The surface this binder covers is largely greasy. A target helix presents valines and a leucine, a neighboring strand adds more nonpolar side chains, and the surrounding loops bring proline and aromatic residues, with a few polar and charged groups among them. It belongs to the beta-hydroxyacyl-(acyl-carrier-protein) dehydratase FabA/FabZ from Hallella multisaccharivorax, whose family works in fatty acid synthesis. The binder is a minibinder of 92 residues. All structures and all verdicts on binding here are computed; nothing has been measured at the bench.

Target sequence (possibly one domain of the protein): MMNILKNLLYKIDSNEASHDNTIFHIALIKDSWIYRAHFPGNPVTPGVCIVQTALELLEQIINCELEITEVKDIRFLHILSPVACPKVDFVFTTIINTGGDISTMVNVMKNNTTFAQLSFTARNIPNKEAK
Starting design: MLSKEEVWEELDNLGLEIAMSTSKEERKEILKEAIKLMKENGIKYAIAYYYRFSGGDDGDKIVLFFVLAENEESVKKMAKLFKFYKFIIKVD

Predicted starting complex, target first:
Amino acid sequence: MMNILKNLLYKIDSNEASHDNTIFHIALIKDSWIYRAHFPGNPVTPGVCIVQTALELLEQIINCELEITEVKDIRFLHILSPVACPKVDFVFTTIINTGGDISTMVNVMKNNTTFAQLSFTARNIPNKEAK
Amino acid sequence: MLSKEEVWEELDNLGLEIAMSTSKEERKEILKEAIKLMKENGIKYAIAYYYRFSGGDDGDKIVLFFVLAENEESVKKMAKLFKFYKFIIKVD
């Protein structure tokens, strides 16, 4: 699997699976060139990076390359700064796999703060299909 | 005058608003608002990444995610980061 942001923007400290949840404990890399560019002196996690991180973590859960085919809902509730919040959890509360179409709901949170809520559908990348 | 962070947050809200739009004309007006916001606050570069998906009977829908950049080098580097469709906005 190709990870674009793993070890560039974030590291996985640990993960755990319960009956209906999978949780990734993420460390944000505040010295990433992405944060130096967005924004100098005040690093802020771009919304597209939150979505891409969620996709990469879902790829790890499913163990295949995925592409987003539908965005059902995305809410950015609080700015996620690697300085103010160097550790954040990606909580996958729903993962439904129907013939390779994976639907999920993800909460991006730490303590009592929810930074984002994502709901999307992803599919196995066609060029990896039918070998 | 808003900070870069405040502009970025508002641009992302406009990008989500595009996903809720019902017409090409509405999307065009939202994009004009995004450009106006950049001009009013001295923001010269942005990259709009988008997902395109079927809205069923509503036709194709898009959602935009904005990334602001300070200079042309950062724009090029950020634009290459993802496979997503994107376009670069440069405001004079």
């Amino acid at each position: 699997m190709m990870n674009i942001l793993k070890n560039l923007l974030y590291k996985i400290d640990s993960n755990e699976a319960s009956h209906d949840n999978t949780i990734f404990h993420i460390a944000l890399i505040k010295d990433s060139w992405i944060y130096r560019a967005h924004f100098p002196g005040n690093p802020v996690t771009p919304g597209v990076c939150i979505v891409q991180t969620a996709l990469e973590l879902l790829e790890q859960i499913i163990n295949c390359e995925l592409e987003i085919t539908e965005v059902k809902d995305i809410r950015f509730l609080h700015i996620l700064s690697p300085v103010a919040c160097p550790k954040v959890d990606f909580v996958f509360t729903t993962i439904i796999n129907t013939g390779g179409d994976i639907s999920t709901m993800v909460n991006v949170m730490k303590n009592n703060t929810t930074f984002a809520q994502l709901s999307f559908t992803a599919r196995n990348i066609p060029n990896k299909e039918a070998k | 005058m808003l900070s870069k962070e405040e502009v970025w947050e508002e641009l992302d809200n406009l990008g989500l608003e595009i996903a809720m739009s019902t017409s090409k004309e509405e999307r065009k007006e939202i994009l004009k608002e995004a450009i106006k916001l950049m001009k009013e606050n001295g923001i010269k570069y942005a990259i709009a990444y988008y997902y395109r998906f079927s809205g069923g009977d509503d036709g194709d829908k898009i959602v935009l995610f904005f990334v602001l950049a300070e200079n042309e080098e950062s724009v090029k580097k950020m634009a290459k980061l993802f496979k997503f469709y994107k376009f670069i906005i440069k405001v004079d």

Start with a map. The binder's first helix sits over target Phe39 and its surroundings, with Glu5 and Trp8 prominent. Its two strands carry Tyr49, Tyr51, Phe53 and Phe65 across target Val48, Val51, Val71 and Ile74. Its third helix brings Lys77, Met78 and Leu81 to target Trp33, and the loop after it lays Phe82 and Phe84 near target Val48 and Gln52. Each candidate below edits the best design so far, and replaces it only if predicted to bind better. Try to answer each question before reading on.

If it isn't too much trouble, could you say whether Glu5Asn/Val67Trp is likely to hurt the interaction with the target? Yes, it is predicted to hurt, so the starting design remains the best design so far. There, binder Glu5 touches target Phe39 and hydrogen-bonds to target Asn42, while binder Val67, on the second strand, touches target His38. With both edits the model finds no reliable placement, so there are no new contacts to read. Asparagine drops a negative charge and tryptophan adds bulk; either could be the cause.

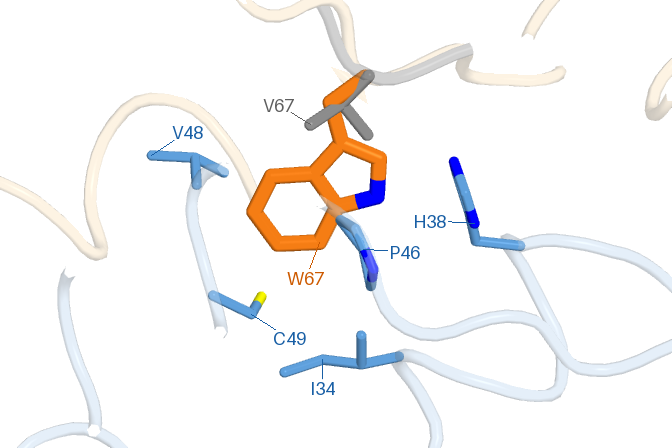
Close-up of the Val67Trp edit, with the old side chain in gray, the new one in orange, and target Ile34, His38, Pro46, Val48 and Cys49 in blue. The close-ups each come from a single predicted structure, whose polar contacts are dashed; the description keeps to bonds found in a majority of the models.

Pick the right word for the Phe82Trp candidate's predicted binding: stronger or weaker? Weaker, and the edit is dropped. Binder Phe82, in the loop after the third helix, touches target Ile4, Leu5, Val48, Cys49 and Gln52. The modelled tryptophan has no dependable position. Since both side chains are aromatic, the larger size of tryptophan is the likelier problem.

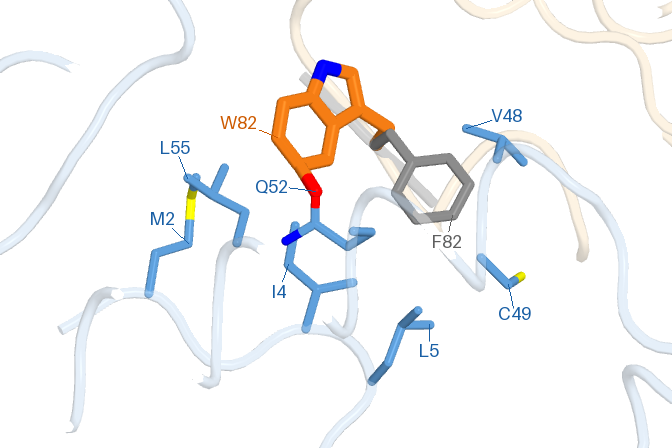
Close-up of Phe82Trp beside target Met2, Ile4, Leu5, Val48, Cys49, Gln52 and Leu55.

Does Tyr49His/Val63Asp help or hurt? It hurts, by prediction, and the best design so far stands. Binder Tyr49, on the first strand, rests against target Val48; binder Val63, on the second, makes only slight contact with target Val71. Neither replacement gets a trustworthy pose. Both edits put a more polar group next to a valine, which probably suits it poorly, but the pair cannot show which one matters more.

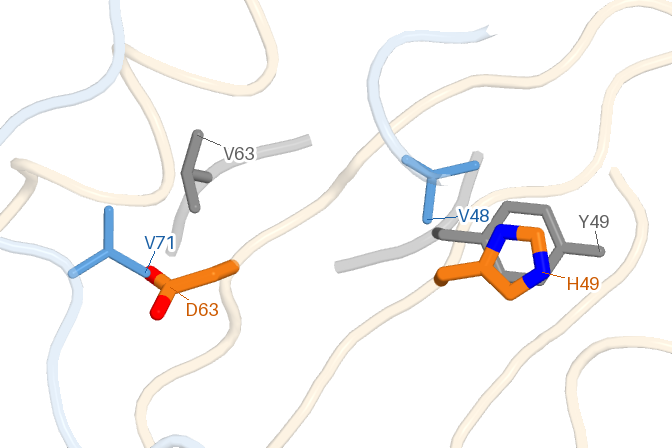
Close-up of Tyr49His and Val63Asp with target Val48 and Val71.

Is Val63Ile likely to hurt the interaction with the target? No, the predicted binding stays about the same, and the best design so far is kept. The slight touch between binder residue 63 and target Val71 becomes a fuller contact with isoleucine. Both side chains are nonpolar and differ little in size, which may be why so little changes.

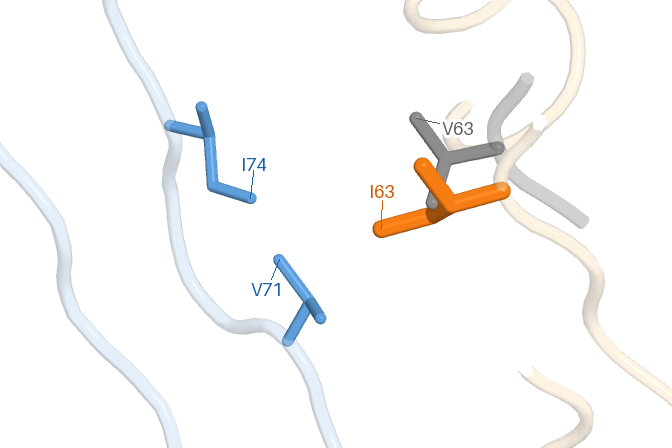
Close-up of Val63Ile with target Val71 and Ile74.

Stronger or weaker: which word fits the Val67Lys/Lys77Leu candidate? Weaker, the model expects, so neither edit is carried forward. Binder Val67 starts out against target His38, and binder Lys77, on the third helix, against target Trp33. Afterward neither contact can be placed with confidence. One edit adds a positive charge and the other removes one, and this candidate cannot separate their effects.

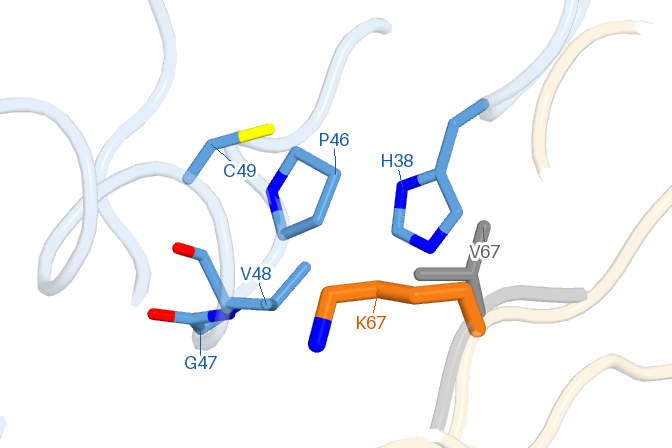
Close-up of Val67Lys, laid onto the earlier design's pose, with target His38, Pro46, Gly47, Val48 and Cys49.

What about Glu5Arg/Met78Lys: does it help or hurt? It is predicted to hurt, and the best design so far is unchanged. Binder Glu5 loses its contact with target Phe39 and its hydrogen bond to target Asn42; binder Met78 loses its place against target Trp33 and Ala37. No confident arrangement replaces them. The first edit reverses a charge and the second puts one where a nonpolar side chain sat, so both are plausible culprits.

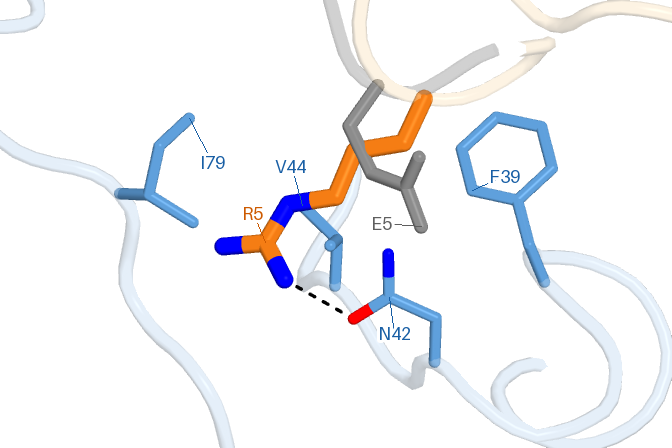
Close-up of Glu5Arg with target Phe39, Asn42, Val44 and Ile79.

Could you say whether Phe65Tyr/Glu70Arg is likely to hurt the interaction? Yes, the prediction is weaker binding, and the candidate is set aside. Binder Phe65, on the second strand, lies among target Val48, Val51, Ile74 and Phe76, while binder Glu70, in a loop, touches target Pro40. The edited side chains have no settled pose. Tyrosine brings a polar hydroxyl into nonpolar company, and arginine reverses a charge; the blame cannot be divided.

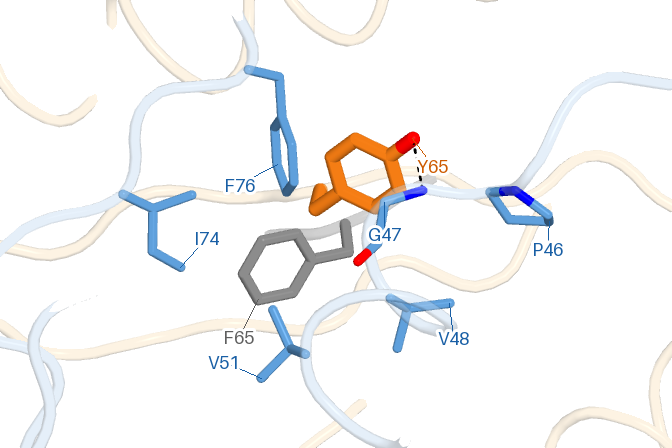
Close-up of Phe65Tyr with target Pro46, Gly47, Val48, Val51, Ile74 and Phe76.

Pick a word for the Ser74Ala/Phe82Pro candidate: stronger or weaker? Weaker, according to the model, so the best design so far stays. Binder Ser74, on the third helix, has no steady contact with the target, whereas Phe82 touches target Ile4, Leu5, Val48, Cys49 and Gln52. Neither new residue is placed reliably. Proline lacks the aromatic ring, which makes position 82 the natural suspect, though the pair does not prove it.

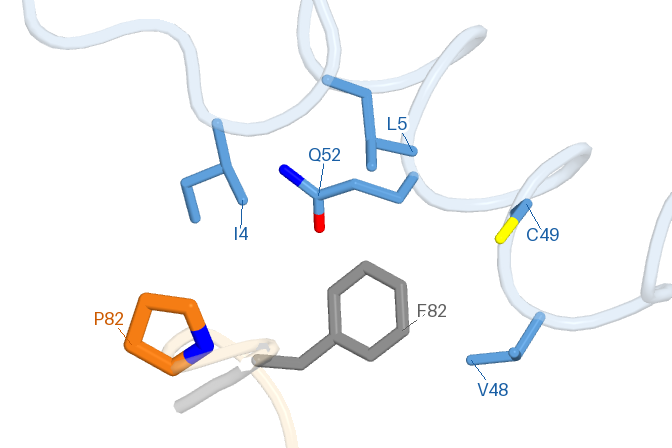
Close-up of Phe82Pro with target Ile4, Leu5, Val48, Cys49 and Gln52.

Does Phe65Trp/Lys77Arg help or hurt? Neither; predicted binding is about equal, and the best design so far is kept. Binder Trp65 holds on to target Ile74 and Phe76 and gains Val71, but gives up Val48 and Val51. Binder Arg77 stays against target Trp33, as lysine did. The exchange of contacts at 65 may roughly balance, but the two edits are not separated here.

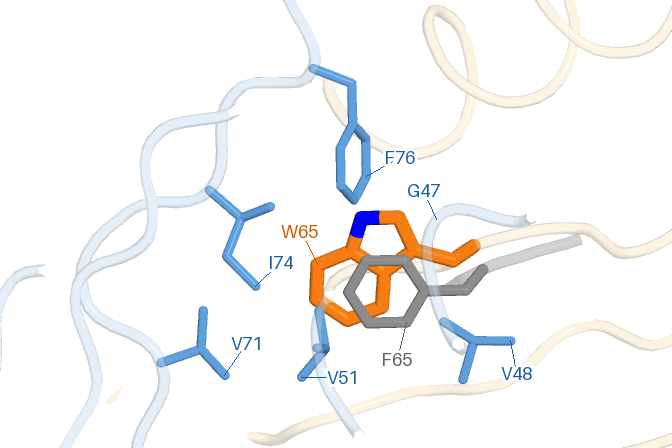
Close-up of Phe65Trp with target Gly47, Val48, Val51, Val71, Ile74 and Phe76.

Is Leu81Tyr likely to hurt the interaction with the target? Probably not: the computed binding is about the same, and leucine stays. Binder Leu81, on the third helix, touches target Ile4, Leu5, Trp33 and Ile34. Tyrosine keeps Ile4 and Trp33, adds Leu8 and loses the other two. Elsewhere, binder Phe65 loses target Val48 and binder Phe82 loses target Ile4. Tyrosine's ring is still largely nonpolar, which may be enough here.

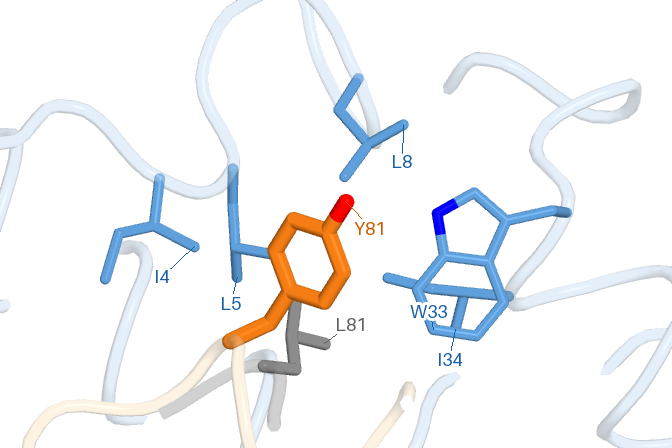
Close-up of Leu81Tyr with target Ile4, Leu5, Leu8, Trp33 and Ile34.

Which word suits the Phe82Tyr candidate, stronger or weaker? Neither; it is predicted to be about equal, so phenylalanine remains. Tyrosine keeps target Leu5, Val48 and Cys49 but loses Ile4 and Gln52. Elsewhere, the side chain of binder Ser54 gains a hydrogen bond to the backbone of target Val71, binder Lys83 reaches target Met2, and binder Phe84 reaches target Leu55. Tyrosine is closer in size to phenylalanine than tryptophan is, which may explain why it is tolerated.

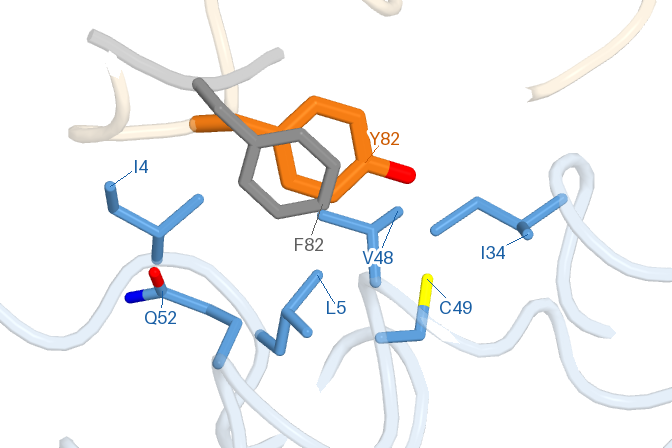
Close-up of Phe82Tyr with target Ile4, Leu5, Ile34, Val48, Cys49 and Gln52.

Does Tyr49Met help or hurt? It hurts, the model predicts, and tyrosine stays. Its contact with target Val48 is replaced by nothing that can be placed with confidence. Methionine is nonpolar too, so greasiness alone does not seem to be enough; the missing aromatic ring is a reasonable explanation.

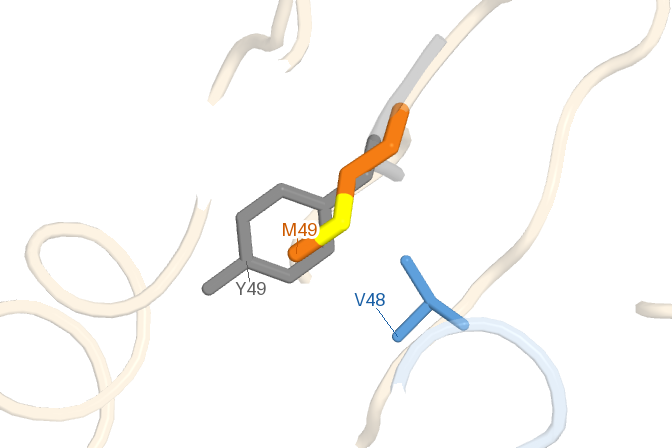
Close-up of Tyr49Met with target Val48.

Would Glu5Asp/Lys77Leu be likely to hurt the interaction? Yes, predicted binding is weaker, and the best design so far holds. Binder Glu5 had its contact with target Phe39 and its hydrogen bond to target Asn42, and binder Lys77 its contact with target Trp33; none is reliably modelled now. Aspartate keeps the negative charge but is shorter, and leucine has no charge at all. Either change could be responsible.

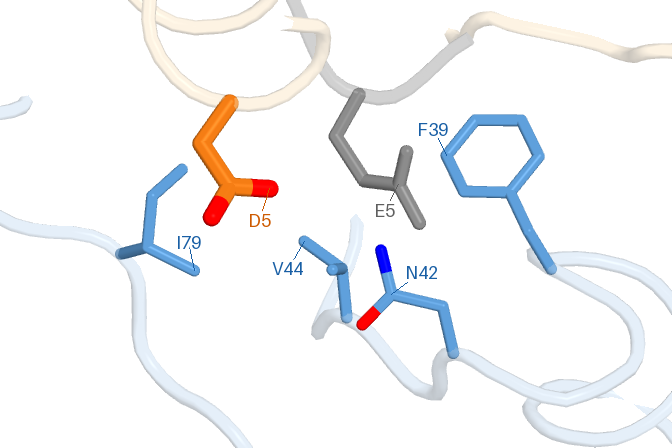
Close-up of Glu5Asp with target Phe39, Asn42, Val44 and Ile79.

Stronger or weaker: how does the Tyr51Trp/Ser74Arg candidate come out? Neither; the prediction is about equal, and neither edit is adopted. Binder Trp51, on the first strand, keeps all of tyrosine's contacts, with target Val51, Ile68 and Val71. Binder Arg74 gains a contact with target Ala37, while binder Phe82 loses target Ile4. One large aromatic side chain replacing another may account for the steadiness at 51.

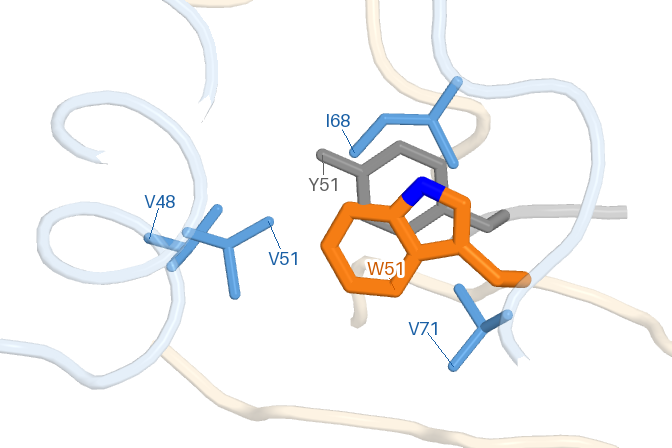
Close-up of Tyr51Trp with target Val48, Val51, Ile68 and Val71.

And Val67Thr/Leu68Met, does it help or hurt? Neither, by prediction; the candidate is about equal and the best design so far is kept. Binder residue 67 shifts its contact from target His38 to target Pro46, while residue 68 stays on target Phe39. Both replacements are close in size to the originals, which probably keeps the disturbance small.

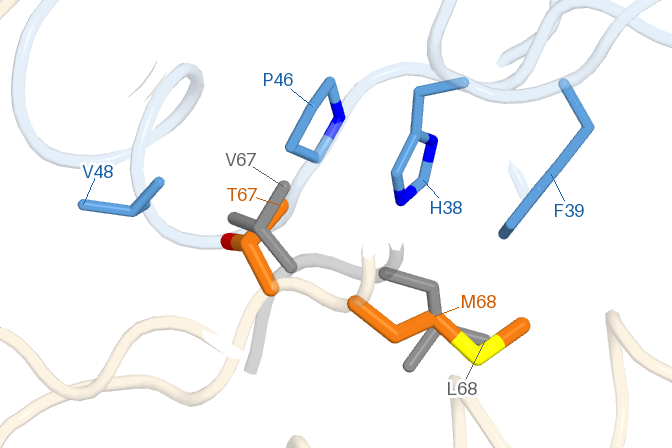
Close-up of Val67Thr and Leu68Met with target His38, Phe39, Pro46 and Val48.

If it isn't too much trouble, is Lys77Arg, on its own, likely to hurt the interaction? No, it is predicted to help, and by a large margin, so this candidate becomes the best design so far. Residue 77 touches target Trp33 before and after, and binder Val63 now makes a proper contact with target Val71. Arginine keeps the positive charge, and its flat charged end often pairs well with aromatic rings. Still, the contacts alone do not explain so large a gain.

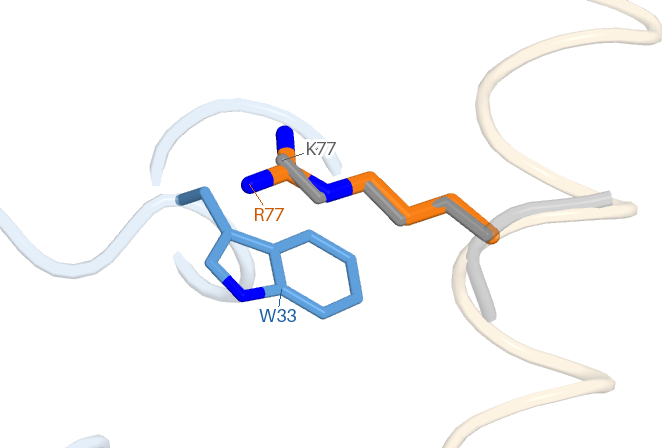
Close-up of Lys77Arg with target Trp33.

Now with Arg77 in place, pick the word for Lys4Ile: stronger or weaker? Weaker, in the model's view, so lysine is kept. Isoleucine still touches target Phe39, and there are even gains elsewhere: binder Leu16 with target Ile74, and binder Glu70 with target Pro40. The contacts therefore do not explain the loss. The missing positive charge may matter.

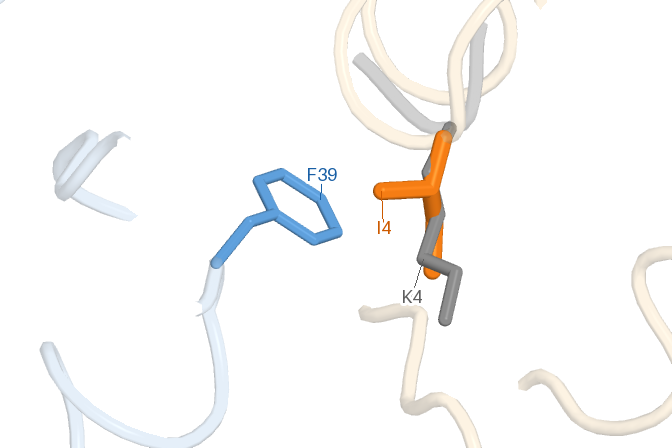
Close-up of Lys4Ile with target Phe39.

Does Tyr49Phe/Tyr51Phe help or hurt? It helps, with another large predicted gain, and both edits are carried forward alongside Arg77. Binder Phe49 keeps target Val48. Binder Phe51 keeps target Ile68 and Val71 but leaves Val48 and Val51. Binder Phe82 gains target Cys49 and loses Ile4, Phe84 gains Gln52 and Leu55, and Phe65 loses Val48 and Val51. Removing two polar hydroxyls from nonpolar surroundings probably helps, though the share of each edit is unknown.

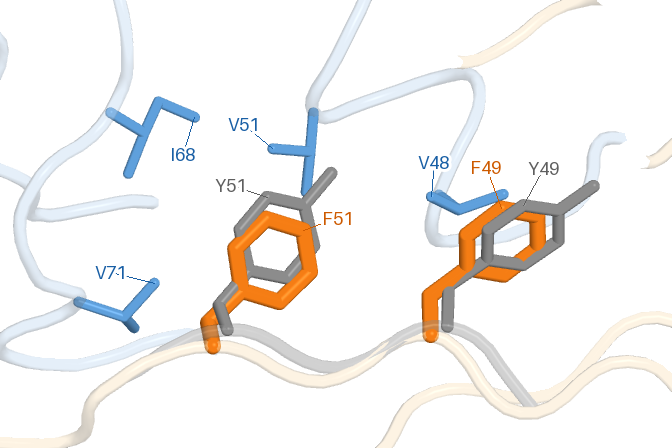
Close-up of Tyr51Phe and Tyr49Phe with target Val48, Val51, Ile68 and Val71.

That candidate is the best overall. It differs from the starting design by Lys77Arg, Tyr49Phe and Tyr51Phe, and is predicted to bind far better.

Final design: MLSKEEVWEELDNLGLEIAMSTSKEERKEILKEAIKLMKENGIKYAIAFYFRFSGGDDGDKIVLFFVLAENEESVKRMAKLFKFYKFIIKVD

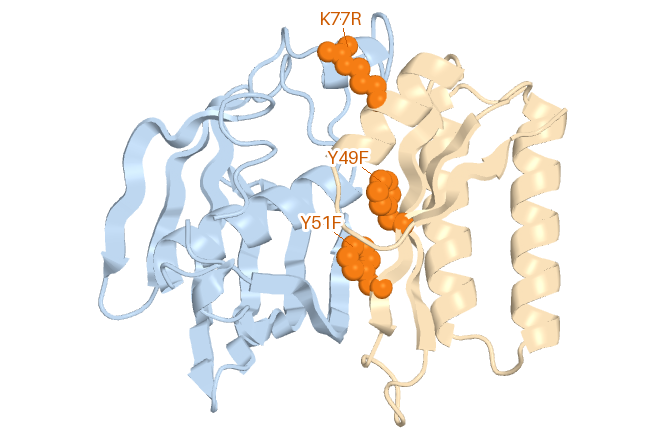
The whole final complex, with the target in pale blue, the binder in pale orange, and the side chains that differ from the start as orange spheres.

So what does this target want from a binder? Around target Val48, Cys49, Gln52 and Leu55, the predictions favor aromatic side chains of moderate size. Phenylalanine suits binder position 49, where methionine alone loses. At 82, phenylalanine and tyrosine come out level, while tryptophan loses. Along target Ile68, Val71, Ile74 and Phe76, binder Phe51, Phe53 and Phe65 form a nonpolar face. Tryptophan seems tolerable at 51, but both changes tried at 65 came with partners, so their own effects remain open.

At target Trp33, arginine at binder position 77 is the clearest single improvement, and leucine there appears only in losing pairs. Nearby, position 81 accepts leucine or tyrosine. Over target Phe39 and Asn42, keep binder Lys4 and, more tentatively, Glu5: every replacement at 5 lost, but always with a second edit. Trp8 makes many contacts there and was never tested.

As for what to avoid, the predictions speak against swapping an aromatic ring for a flexible chain at 49, and against oversized rings at 82. New charges at 63, 67 or 78 also look risky, though each was tried only in company. And count contacts with caution: Lys4Ile gained some and still lost, while Lys77Arg hardly changed them and gained a great deal.